# Mutational analysis of a nanobody designed against the flagellar protein FliT

A protein surface rich in charged and polar groups is already well solvated, so a binder has to make up for the water it displaces. The site examined here, on the flagellar protein FliT from Gammaproteobacteria, posed this problem: it was mostly helical, with a few leucines set among acidic, basic and amide side chains. A nanobody (VHH) directed at this site was mutated stepwise, and each variant was compared with the template, meaning the best design up to that point. All structures and binding outcomes were predicted by a model, and none was measured.

The target sequence, possibly one domain of the protein, was: MDRLRRNQFNKIICLSKEMLDRAGELEWEKVALLEVSRKQLVMRCFSRPTTEHDSEEVAGMIKEILDLNQQVSELGKQSQEQLGTEIHAHNRGRAATSAYLSHTR

The starting nanobody sequence was: EVQLQESGGGLVQAGGSLRLSCAASGSTGDIGSTGWYRQAPGKQREVVAVIFRRGNTIYVDSVKGRFTISRDNAKNTVYLQMNSLKPEDTAVYYCNVRLGHNRGDQEWGKGTLVTVSS

Predicted structure:
Amino acid sequence: MDRLRRNQFNKIICLSKEMLDRAGELEWEKVALLEVSRKQLVMRCFSRPTTEHDSEEVAGMIKEILDLNQQVSELGKQSQEQLGTEIHAHNRGRAATSAYLSHTR
Amino acid sequence: EVQLQESGGGLVQAGGSLRLSCAASGSTGDIGSTGWYRQAPGKQREVVAVIFRRGNTIYVDSVKGRFTISRDNAKNTVYLQMNSLKPEDTAVYYCNVRLGHNRGDQEWGKGTLVTVSS
């Protein structure tokens, strides 16, 4: 894997880790902003085909991203349920969570 | 730096229970989350349960309702209570911590084997 693509994957992983940290702190508006930045980078990173020799390394990096996404998604589902039992304590928080969950489908 | 010590694994019959413990030492104030991952033979490591600094938790769907993650801050220890165990729960279970402050490092335990016989 060339240096540019490795750097792009590393940035995607770093953004995914930050999204998990922010989701753990219930900062869903920040998660949504990070997802926008990550999506742009993912599109650039996968604009080139993966070589046969890179496939195992790429698969490992993708698995880490998917594991992080799974955790963020589960936190989003939990936060959405909690907001439903609190009298819309903050509509903005619920809207940001819903936008994130719709996007990751 | 954080050091992790796992305990509580073993052999149990299907339907039985085990409690895993993960004791953390060192710079534990930096921990953002503590969790359990598992790896069965020939499979990739997967998340099982995670508890975050604020006390919120997540579980993989296959263990929801059967496993409970909890934390004792006085002992710097996280527990995984595993009830209604099934043969498919057989795996090496790893404790993991993620340090907070965005891109925190991870630390992994050495793993503890859980074998569930039918």
């Amino acid at each position: 894997m060339d240096r540019l693509r490795r750097n792009q994957f590393n940035k995607i992983i770093c953004l995914s880790k930050e999204m998990l940290d922010r989701a753990g702190e219930l900062e869903w508006e920040k998660v949504a902003l990070l997802e926008v930045s990550r999506k742009q980078l993912v599109m650039r990173c996968f604009s080139r085909p993966t070589t046969e020799h890179d496939s195992e390394e790429v698969a490992g990096m993708i698995k880490e991203i998917l594991d992080l996404n799974q955790q963020v998604s589960e936190l989003g589902k939990q936060s959405q349920e909690q907001l439903g039992t609190e009298i819309h304590a903050h509509n903005r928080g619920r809207a940001a969570t819903s936008a994130y969950l719709s996007h990751t489908r | 730096e954080v050091q992790l010590q796992e305990s509580g694994g073993g052999l149990v019959q299907a339907g039985g229970s085990l409690r895993l413990s993960c004791a953390a030492s060192g710079s534990t104030g930096d921990i953002g989350s503590t969790g359990w991952y598992r790896q069965a033979p020939g499979k990739q490591r997967e998340v099982v349960a995670v508890i975050f600094r604020r006390g919120n938790t997540i579980y993989v769907d296959s263990v929801k309702g059967r496993f409970t993650i909890s934390r004792d801050n006085a002992k710097n220890t996280v527990y995984l209570q595993m009830n209604s165990l099934k043969p498919e729960d057989t795996a090496v279970y790893y404790c993991n911590v993620r340090l907070g402050h965005n891109r925190g490092d991870q630390e992994w335990g050495k793993g503890t084997l859980v074998t569930v016989s039918s």

Residues were numbered sequentially along each chain, without an antibody numbering scheme. In the starting complex, the nanobody's second complementarity-determining region (CDR2) spanned two stretches of FliT, one around Gly24 and Glu25 and the other from Gln71 to Gln78. CDR3 reached target Glu18 and Asp21, while framework residues met target Lys63, Gln71 and Glu74.

Variant 1. The mutation I58H replaced a CDR2 isoleucine that lay against target Gln71, Glu74 and Leu75. Predicted binding was about the same, and the template was kept. His58 rested on target Gln70 and Gln71 and hydrogen-bonded to Glu74, but did not retain the Leu75 contact. Nearby, binder Asn56 exchanged a hydrogen bond to the target's Gly24 backbone for one to Gln78, and some framework packing was lost. The gains and losses may have cancelled.

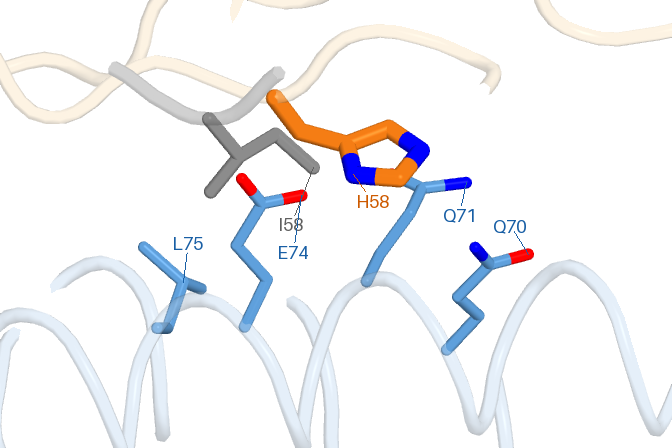
Close-up of I58H, with the old side chain in gray, the new one in orange, and target Gln70, Gln71, Glu74 and Leu75 in blue. In every panel, a dashed line is a polar contact in that particular model; the discussion ignores those that don't recur across predictions.

Variant 2. T57Y altered a CDR2 residue whose backbone formed a hydrogen bond with target Gln78. By the model, the variant was about as likely to bind as the template, and it was not carried forward. Tyr57 made the same bond and added no contact, which suggested that this position acted through its main chain.

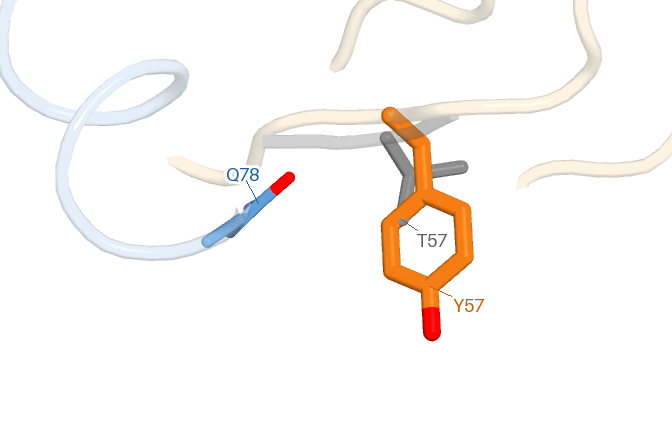
Close-up of T57Y with target Gln78.

Variant 3. R54Y exchanged a CDR2 arginine that lay against target Glu25 and formed a salt bridge with it. The variant was predicted to bind far worse and was set aside. The model could not place it reliably on FliT, so no new contacts could be assigned. A neutral, rigid ring presumably could not substitute for a flexible cation beside the glutamate.

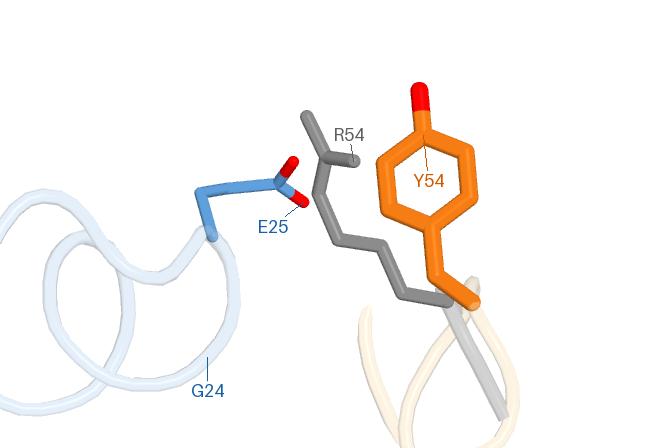
R54Y laid onto the earlier design's pose, with target Gly24 and Glu25.

Variant 4. I58Y put tyrosine in place of the isoleucine that touched target Gln71, Glu74 and Leu75. The mutation was predicted to stabilize the complex, and this variant became the template. Tyr58 lay across target Gln70, Gln71 and Glu74, whose long side chains probably offered a good surface for a flat ring with a polar tip. Elsewhere, binder Asn56 met target Leu75 while giving up its bond to Gly24, and binder Arg98 gained packing and a hydrogen bond with target Lys17. Binder Asp61 also no longer sat close to the like-charged target Glu74, so part of the benefit may have been indirect.

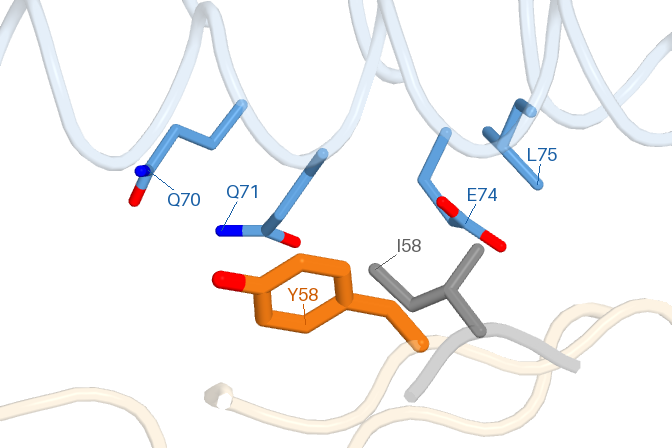
Close-up of I58Y with target Gln70, Gln71, Glu74 and Leu75.

Variant 5. Y58W enlarged the ring that now rested on target Gln70, Gln71 and Glu74. The model rated the variant much less likely to bind, and Tyr58 was retained. No dependable binding geometry emerged. Since isoleucine, histidine and tyrosine had all been accommodated, the fused rings of tryptophan were perhaps too wide for the space against this helix.

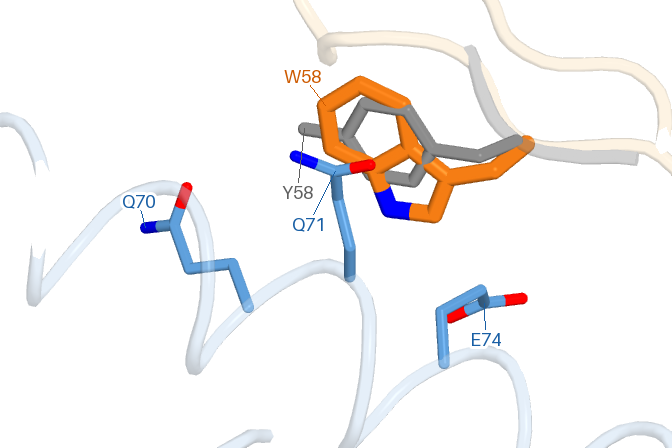
Close-up of Y58W with target Gln70, Gln71 and Glu74.

Variant 6. R54F/R98W replaced two arginines with aromatic residues. In the template, binder Arg54 touched target Glu25 and Leu26, engaging Glu25 through both a salt bridge and a hydrogen bond to its backbone. Arg98, in CDR3, paired with target Asp21, leaned on Lys17 and hydrogen-bonded to that lysine's backbone. Together the mutations were predicted to destabilize the complex severely, and neither was kept. The bound arrangement was uncertain. Removing the partners of two target carboxylates was a plausible cause, although the share of each mutation could not be separated.

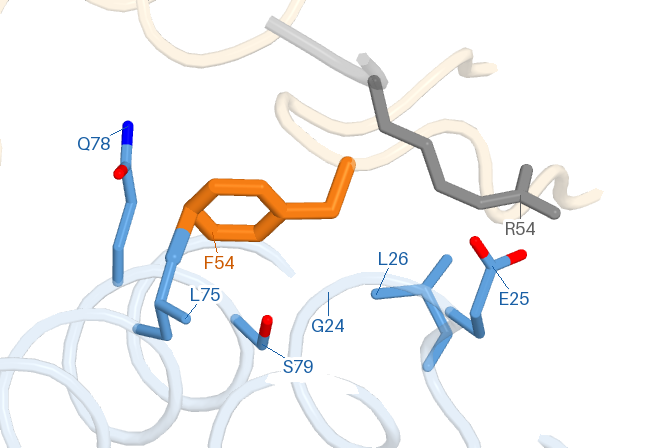
Close-up of R54F with target Gly24, Glu25, Leu26, Leu75, Gln78 and Ser79.

Variant 7. R53E reversed the charge of the other CDR2 arginine that formed a salt bridge with target Glu25. Predicted binding fell sharply, and the template stood. The model gave no trustworthy placement for the variant. A glutamate here would be expected to turn attraction to Glu25 into repulsion.

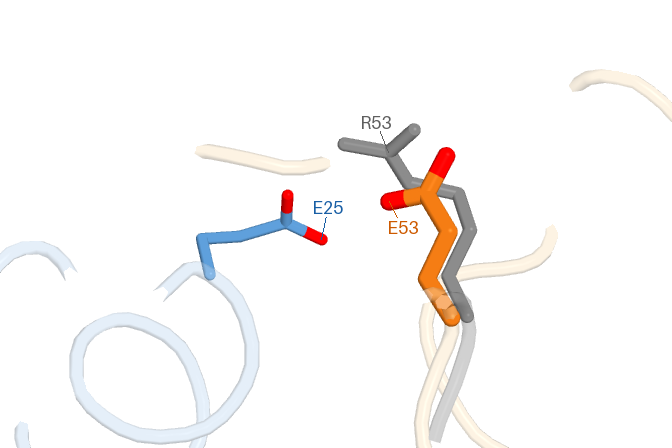
R53E superimposed on the earlier design's pose, with target Glu25.

Variant 8. F52Y/R54N changed two CDR2 residues: Phe52, which sat against target Leu20, Gly24 and Leu75, and Arg54, which engaged target Glu25 and Leu26. The variant was predicted to bind worse and was not adopted. Tyr52 touched only Gly24, Asn54 hydrogen-bonded to the backbone of the same glycine, and binder Asn56 lost contact with target Leu75. The added hydroxyl may have suited the leucine patch poorly, and asparagine could not form a salt bridge, but either mutation or both could have been responsible.

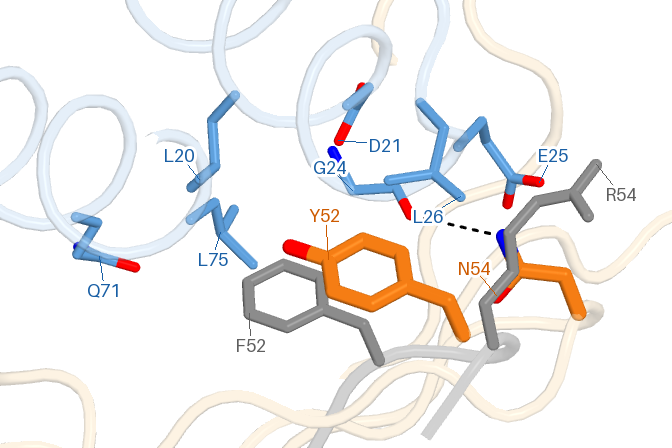
Close-up of F52Y/R54N with target Leu20, Asp21, Gly24, Glu25, Leu26, Gln71 and Leu75.

Variant 9. R54Y/H101Q replaced the arginine at target Glu25 and Leu26 along with a CDR3 histidine that also touched Glu25. By the model, this variant was far less likely to bind, so the template was unchanged. Its contacts could not be read with confidence. R54Y alone had caused a large predicted loss in variant 3 and was probably sufficient here, leaving the effect of H101Q unknown.

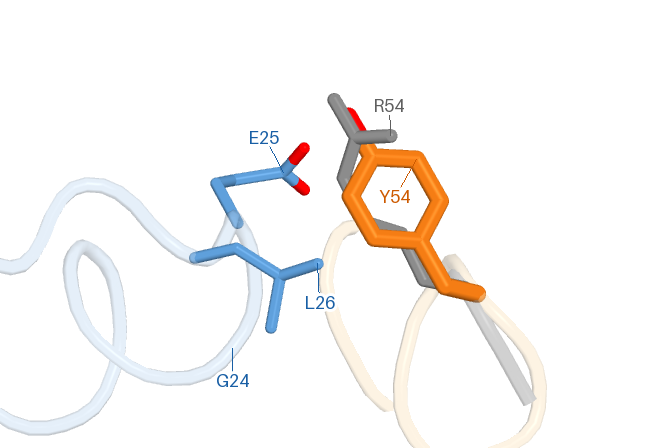
R54Y laid onto the earlier design's pose, with target Gly24, Glu25 and Leu26.

Variant 10. F52L substituted an aliphatic side chain for the ring that contacted target Leu20, Gly24 and Leu75. A large destabilization was predicted, and Phe52 was retained. The nanobody's position on FliT was left unresolved. Hydrophobicity alone seemed insufficient: glycine leaves the helix backbone exposed, and a phenyl ring could probably lie over it and reach both target leucines in a way that a shorter, branched side chain could not.

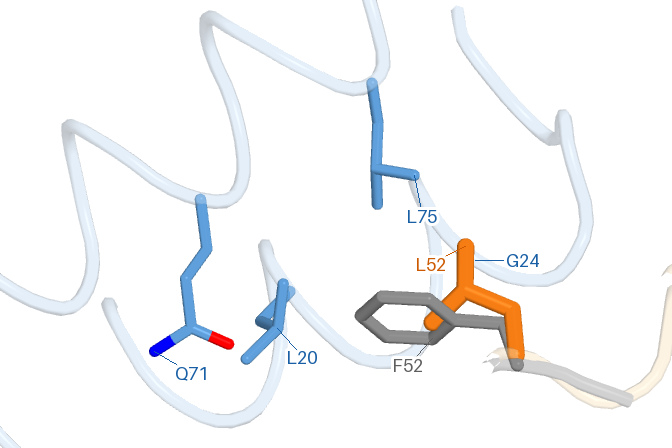
F52L overlaid on the earlier design's pose, with target Leu20, Gly24, Gln71 and Leu75.

Variant 11. R54V/H101D placed a small hydrophobic residue and an acid at two positions that had contacted target Glu25. The variant was predicted to bind much worse and was discarded. No reliable complex was obtained. Valine removed a positive charge and aspartate added a negative one near an acidic part of FliT, so both could have contributed.

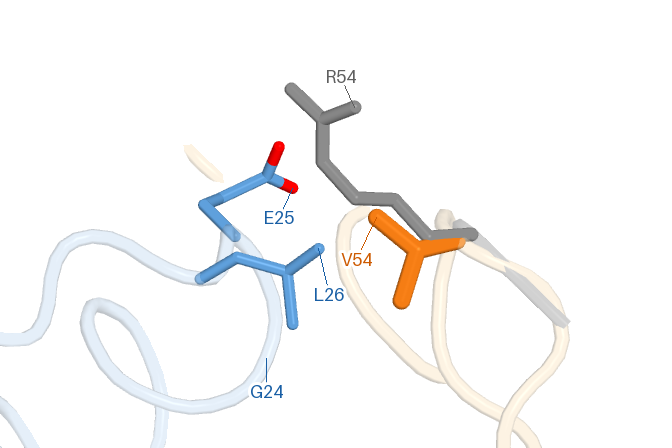
R54V laid onto the earlier design's pose, with target Gly24, Glu25 and Leu26.

Variant 12. Y58D exchanged the tyrosine lying along target Gln70, Gln71 and Glu74 for aspartate. Binding became far less likely according to the model, and the tyrosine stayed. Although no new contacts could be established, aspartate probably offered too little packing surface while bringing a negative charge close to Glu74.

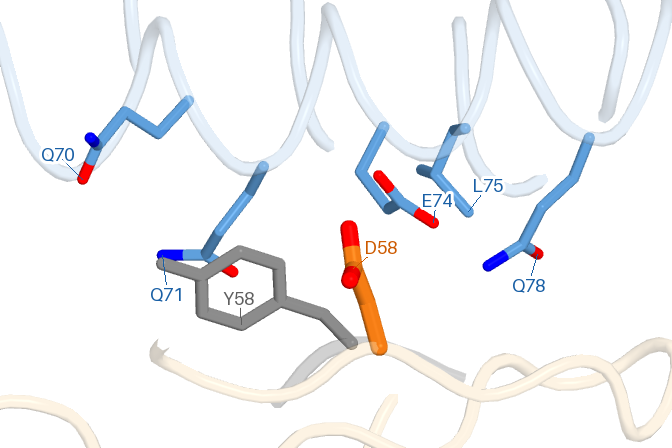
Y58D superimposed on the earlier design's pose, with target Gln70, Gln71, Glu74, Leu75 and Gln78.

Variant 13. R53Q put a neutral amide in place of an arginine paired with target Glu25. The mutation was predicted to destabilize the complex greatly and was not carried forward. The model settled on no convincing arrangement. Read alongside R53E, this suggested that losing the arginine's salt bridge was costly even without added repulsion.

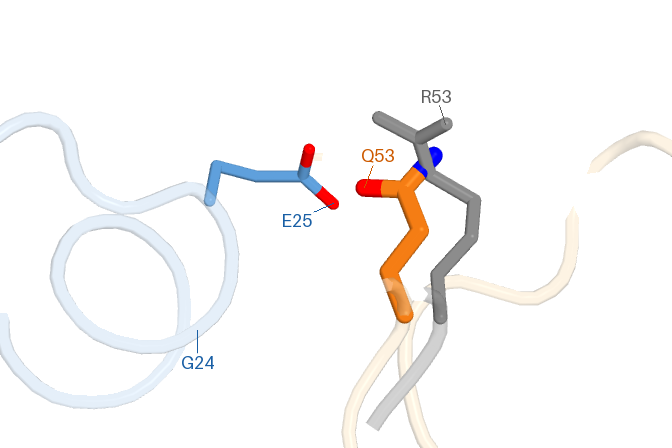
R53Q overlaid on the earlier design's pose, with target Gly24 and Glu25.

Variant 14. R54H introduced histidine where arginine had touched target Leu26 and bonded to both the side chain and backbone of Glu25. Much worse binding was predicted, and the template remained. The interface could not be defined. Histidine is shorter than arginine and mostly uncharged at neutral pH, so it likely shared the shortcoming of the other replacements at this position, none of which offered a long cationic side chain.

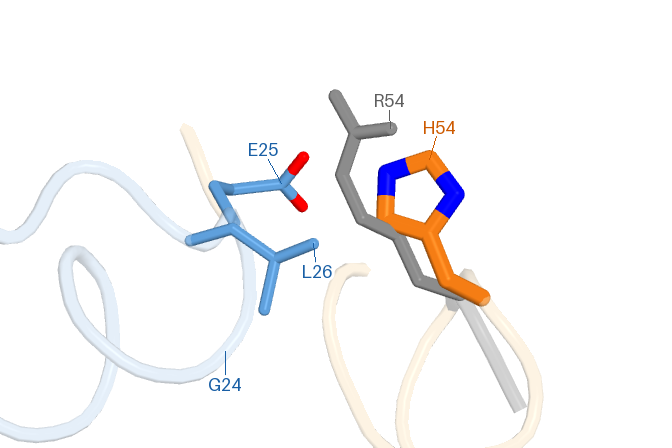
R54H laid onto the earlier design's pose, with target Gly24, Glu25 and Leu26.

Variant 15. Q106D changed a CDR3 glutamine that only grazed target Lys17. The predicted stability of the complex was essentially unchanged, and the mutation was not kept. Asp106 formed a salt bridge with Lys17, but binder Arg54 lost its salt bridge and hydrogen bond to target Glu25, and binder Asn56 came away from target Leu75. The new ion pair appeared to offset these CDR2 losses without giving a net gain.

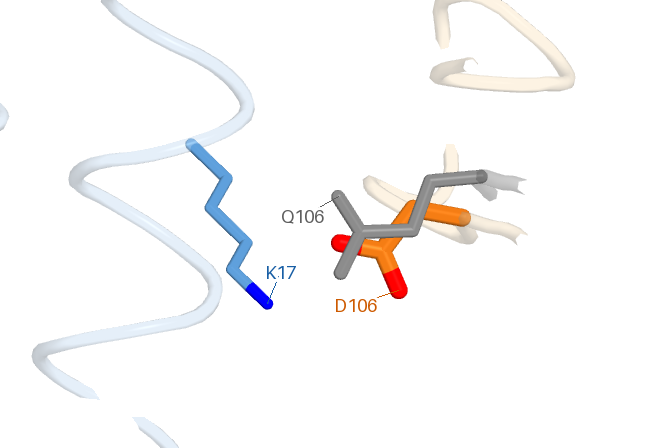
Close-up of Q106D with target Lys17.

Variant 16. R103P replaced a CDR3 arginine that had no consistent contact with FliT. The variant was predicted to bind better and became the template, now carrying I58Y/R103P. Pro103 lay against target Glu18. New hydrogen bonds joined the backbone of binder Gly100 to target Arg22 and binder Tyr58 to target Gln70, and framework Gln44 met target Gly60, although binder Arg54 lost its bond to the Glu25 backbone. Proline restricts backbone rotation and may have held CDR3 in a shape suited to the helix.

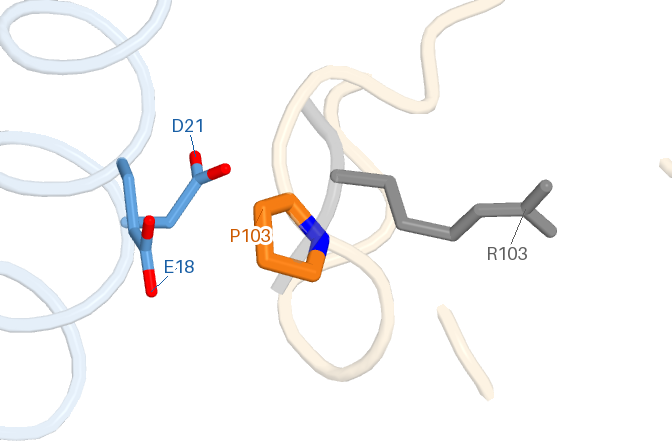
Close-up of R103P with target Glu18 and Asp21.

Variant 17. D30S/N56L altered Asp30 in CDR1, which made no persistent target contact, and Asn56 in CDR2, which touched target Leu75 and hydrogen-bonded to Gln78. The model found this variant more likely to bind, and it became the template. Ser30 likewise had no regular partner, whereas Leu56 rested against Leu75 and Gln78. Binder Arg54 and Gln44 gained hydrogen bonds to the backbones of target Glu25 and Gly60, respectively, and binder His101 packed against target Arg22, while binder Tyr58, Arg98 and Gly100 lost hydrogen bonds. A better nonpolar match to Leu75 was a reasonable explanation, but neither mutation was tested alone.

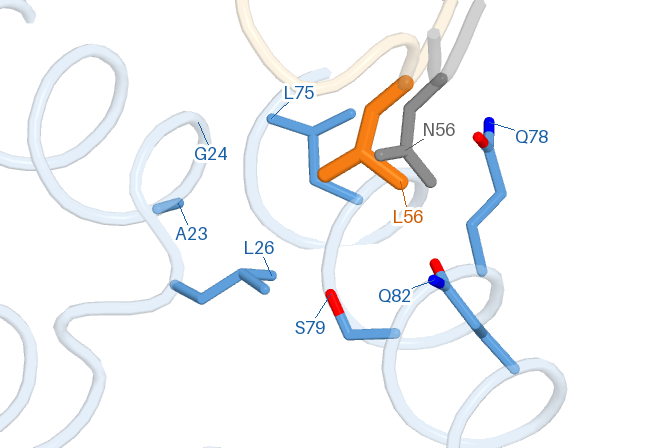
Close-up of N56L with target Ala23, Gly24, Leu26, Leu75, Gln78, Ser79 and Gln82.

Variant 18. H101G removed a CDR3 side chain that by then lay against target Glu18, Asp21 and Arg22 and hydrogen-bonded to the latter two. The variant was predicted to bind about as well as the template, which was retained. Gly101 made no lasting contact, while binder Pro103 picked up packing against target Glu18. The contacts did not explain why losing the histidine mattered so little.

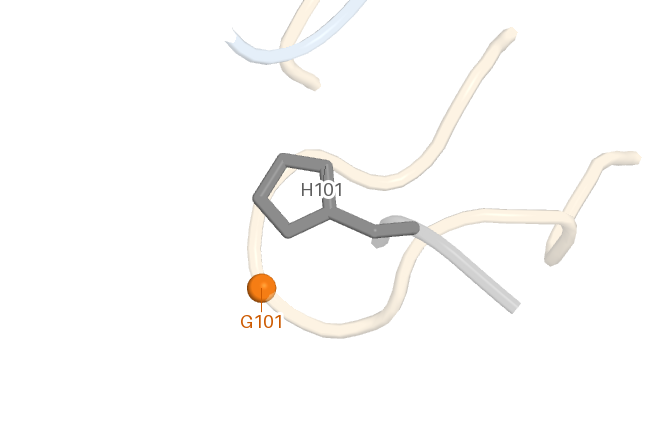
Close-up of H101G, with the old binder laid onto the new pose and no target residue close enough to be drawn.

The best design overall was variant 17, which carried D30S/N56L/I58Y/R103P. It was predicted to bind far better than the starting nanobody, and its interface was modelled with confidence.

Its sequence was: EVQLQESGGGLVQAGGSLRLSCAASGSTGSIGSTGWYRQAPGKQREVVAVIFRRGLTYYVDSVKGRFTISRDNAKNTVYLQMNSLKPEDTAVYYCNVRLGHNPGDQEWGKGTLVTVSS

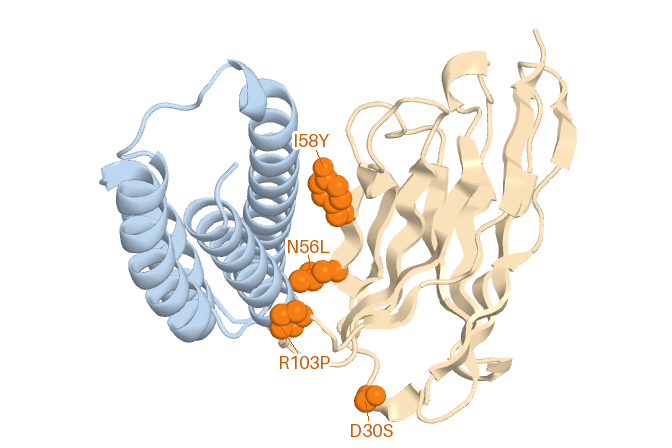
The whole final complex, with FliT in pale blue, the nanobody in pale orange, and the side chains that differ from the start as orange spheres.

Taken together, the predictions favored an interface carried by CDR2, with arginines at positions 53 and 54 facing target Glu25 and phenylalanine at 52 spanning target Leu20, Gly24 and Leu75. At position 58 they preferred tyrosine along target Gln70, Gln71 and Glu74, with isoleucine and histidine tolerated. Leucine at 56, beside target Leu75 and Gln78, was favored in combination with D30S, while position 57 bonded through its backbone and accepted either threonine or tyrosine. In CDR3, the predictions favored proline at 103, which touched target Cys14 in the final complex. Binder Arg98 kept its salt bridge to target Asp21 but was never mutated alone, and the His101 side chain appeared dispensable despite its contacts. The changes to avoid, by the model, were neutral or acidic replacements at 53, aromatic or shorter neutral residues at 54, loss of the ring at 52, and tryptophan or aspartate at 58.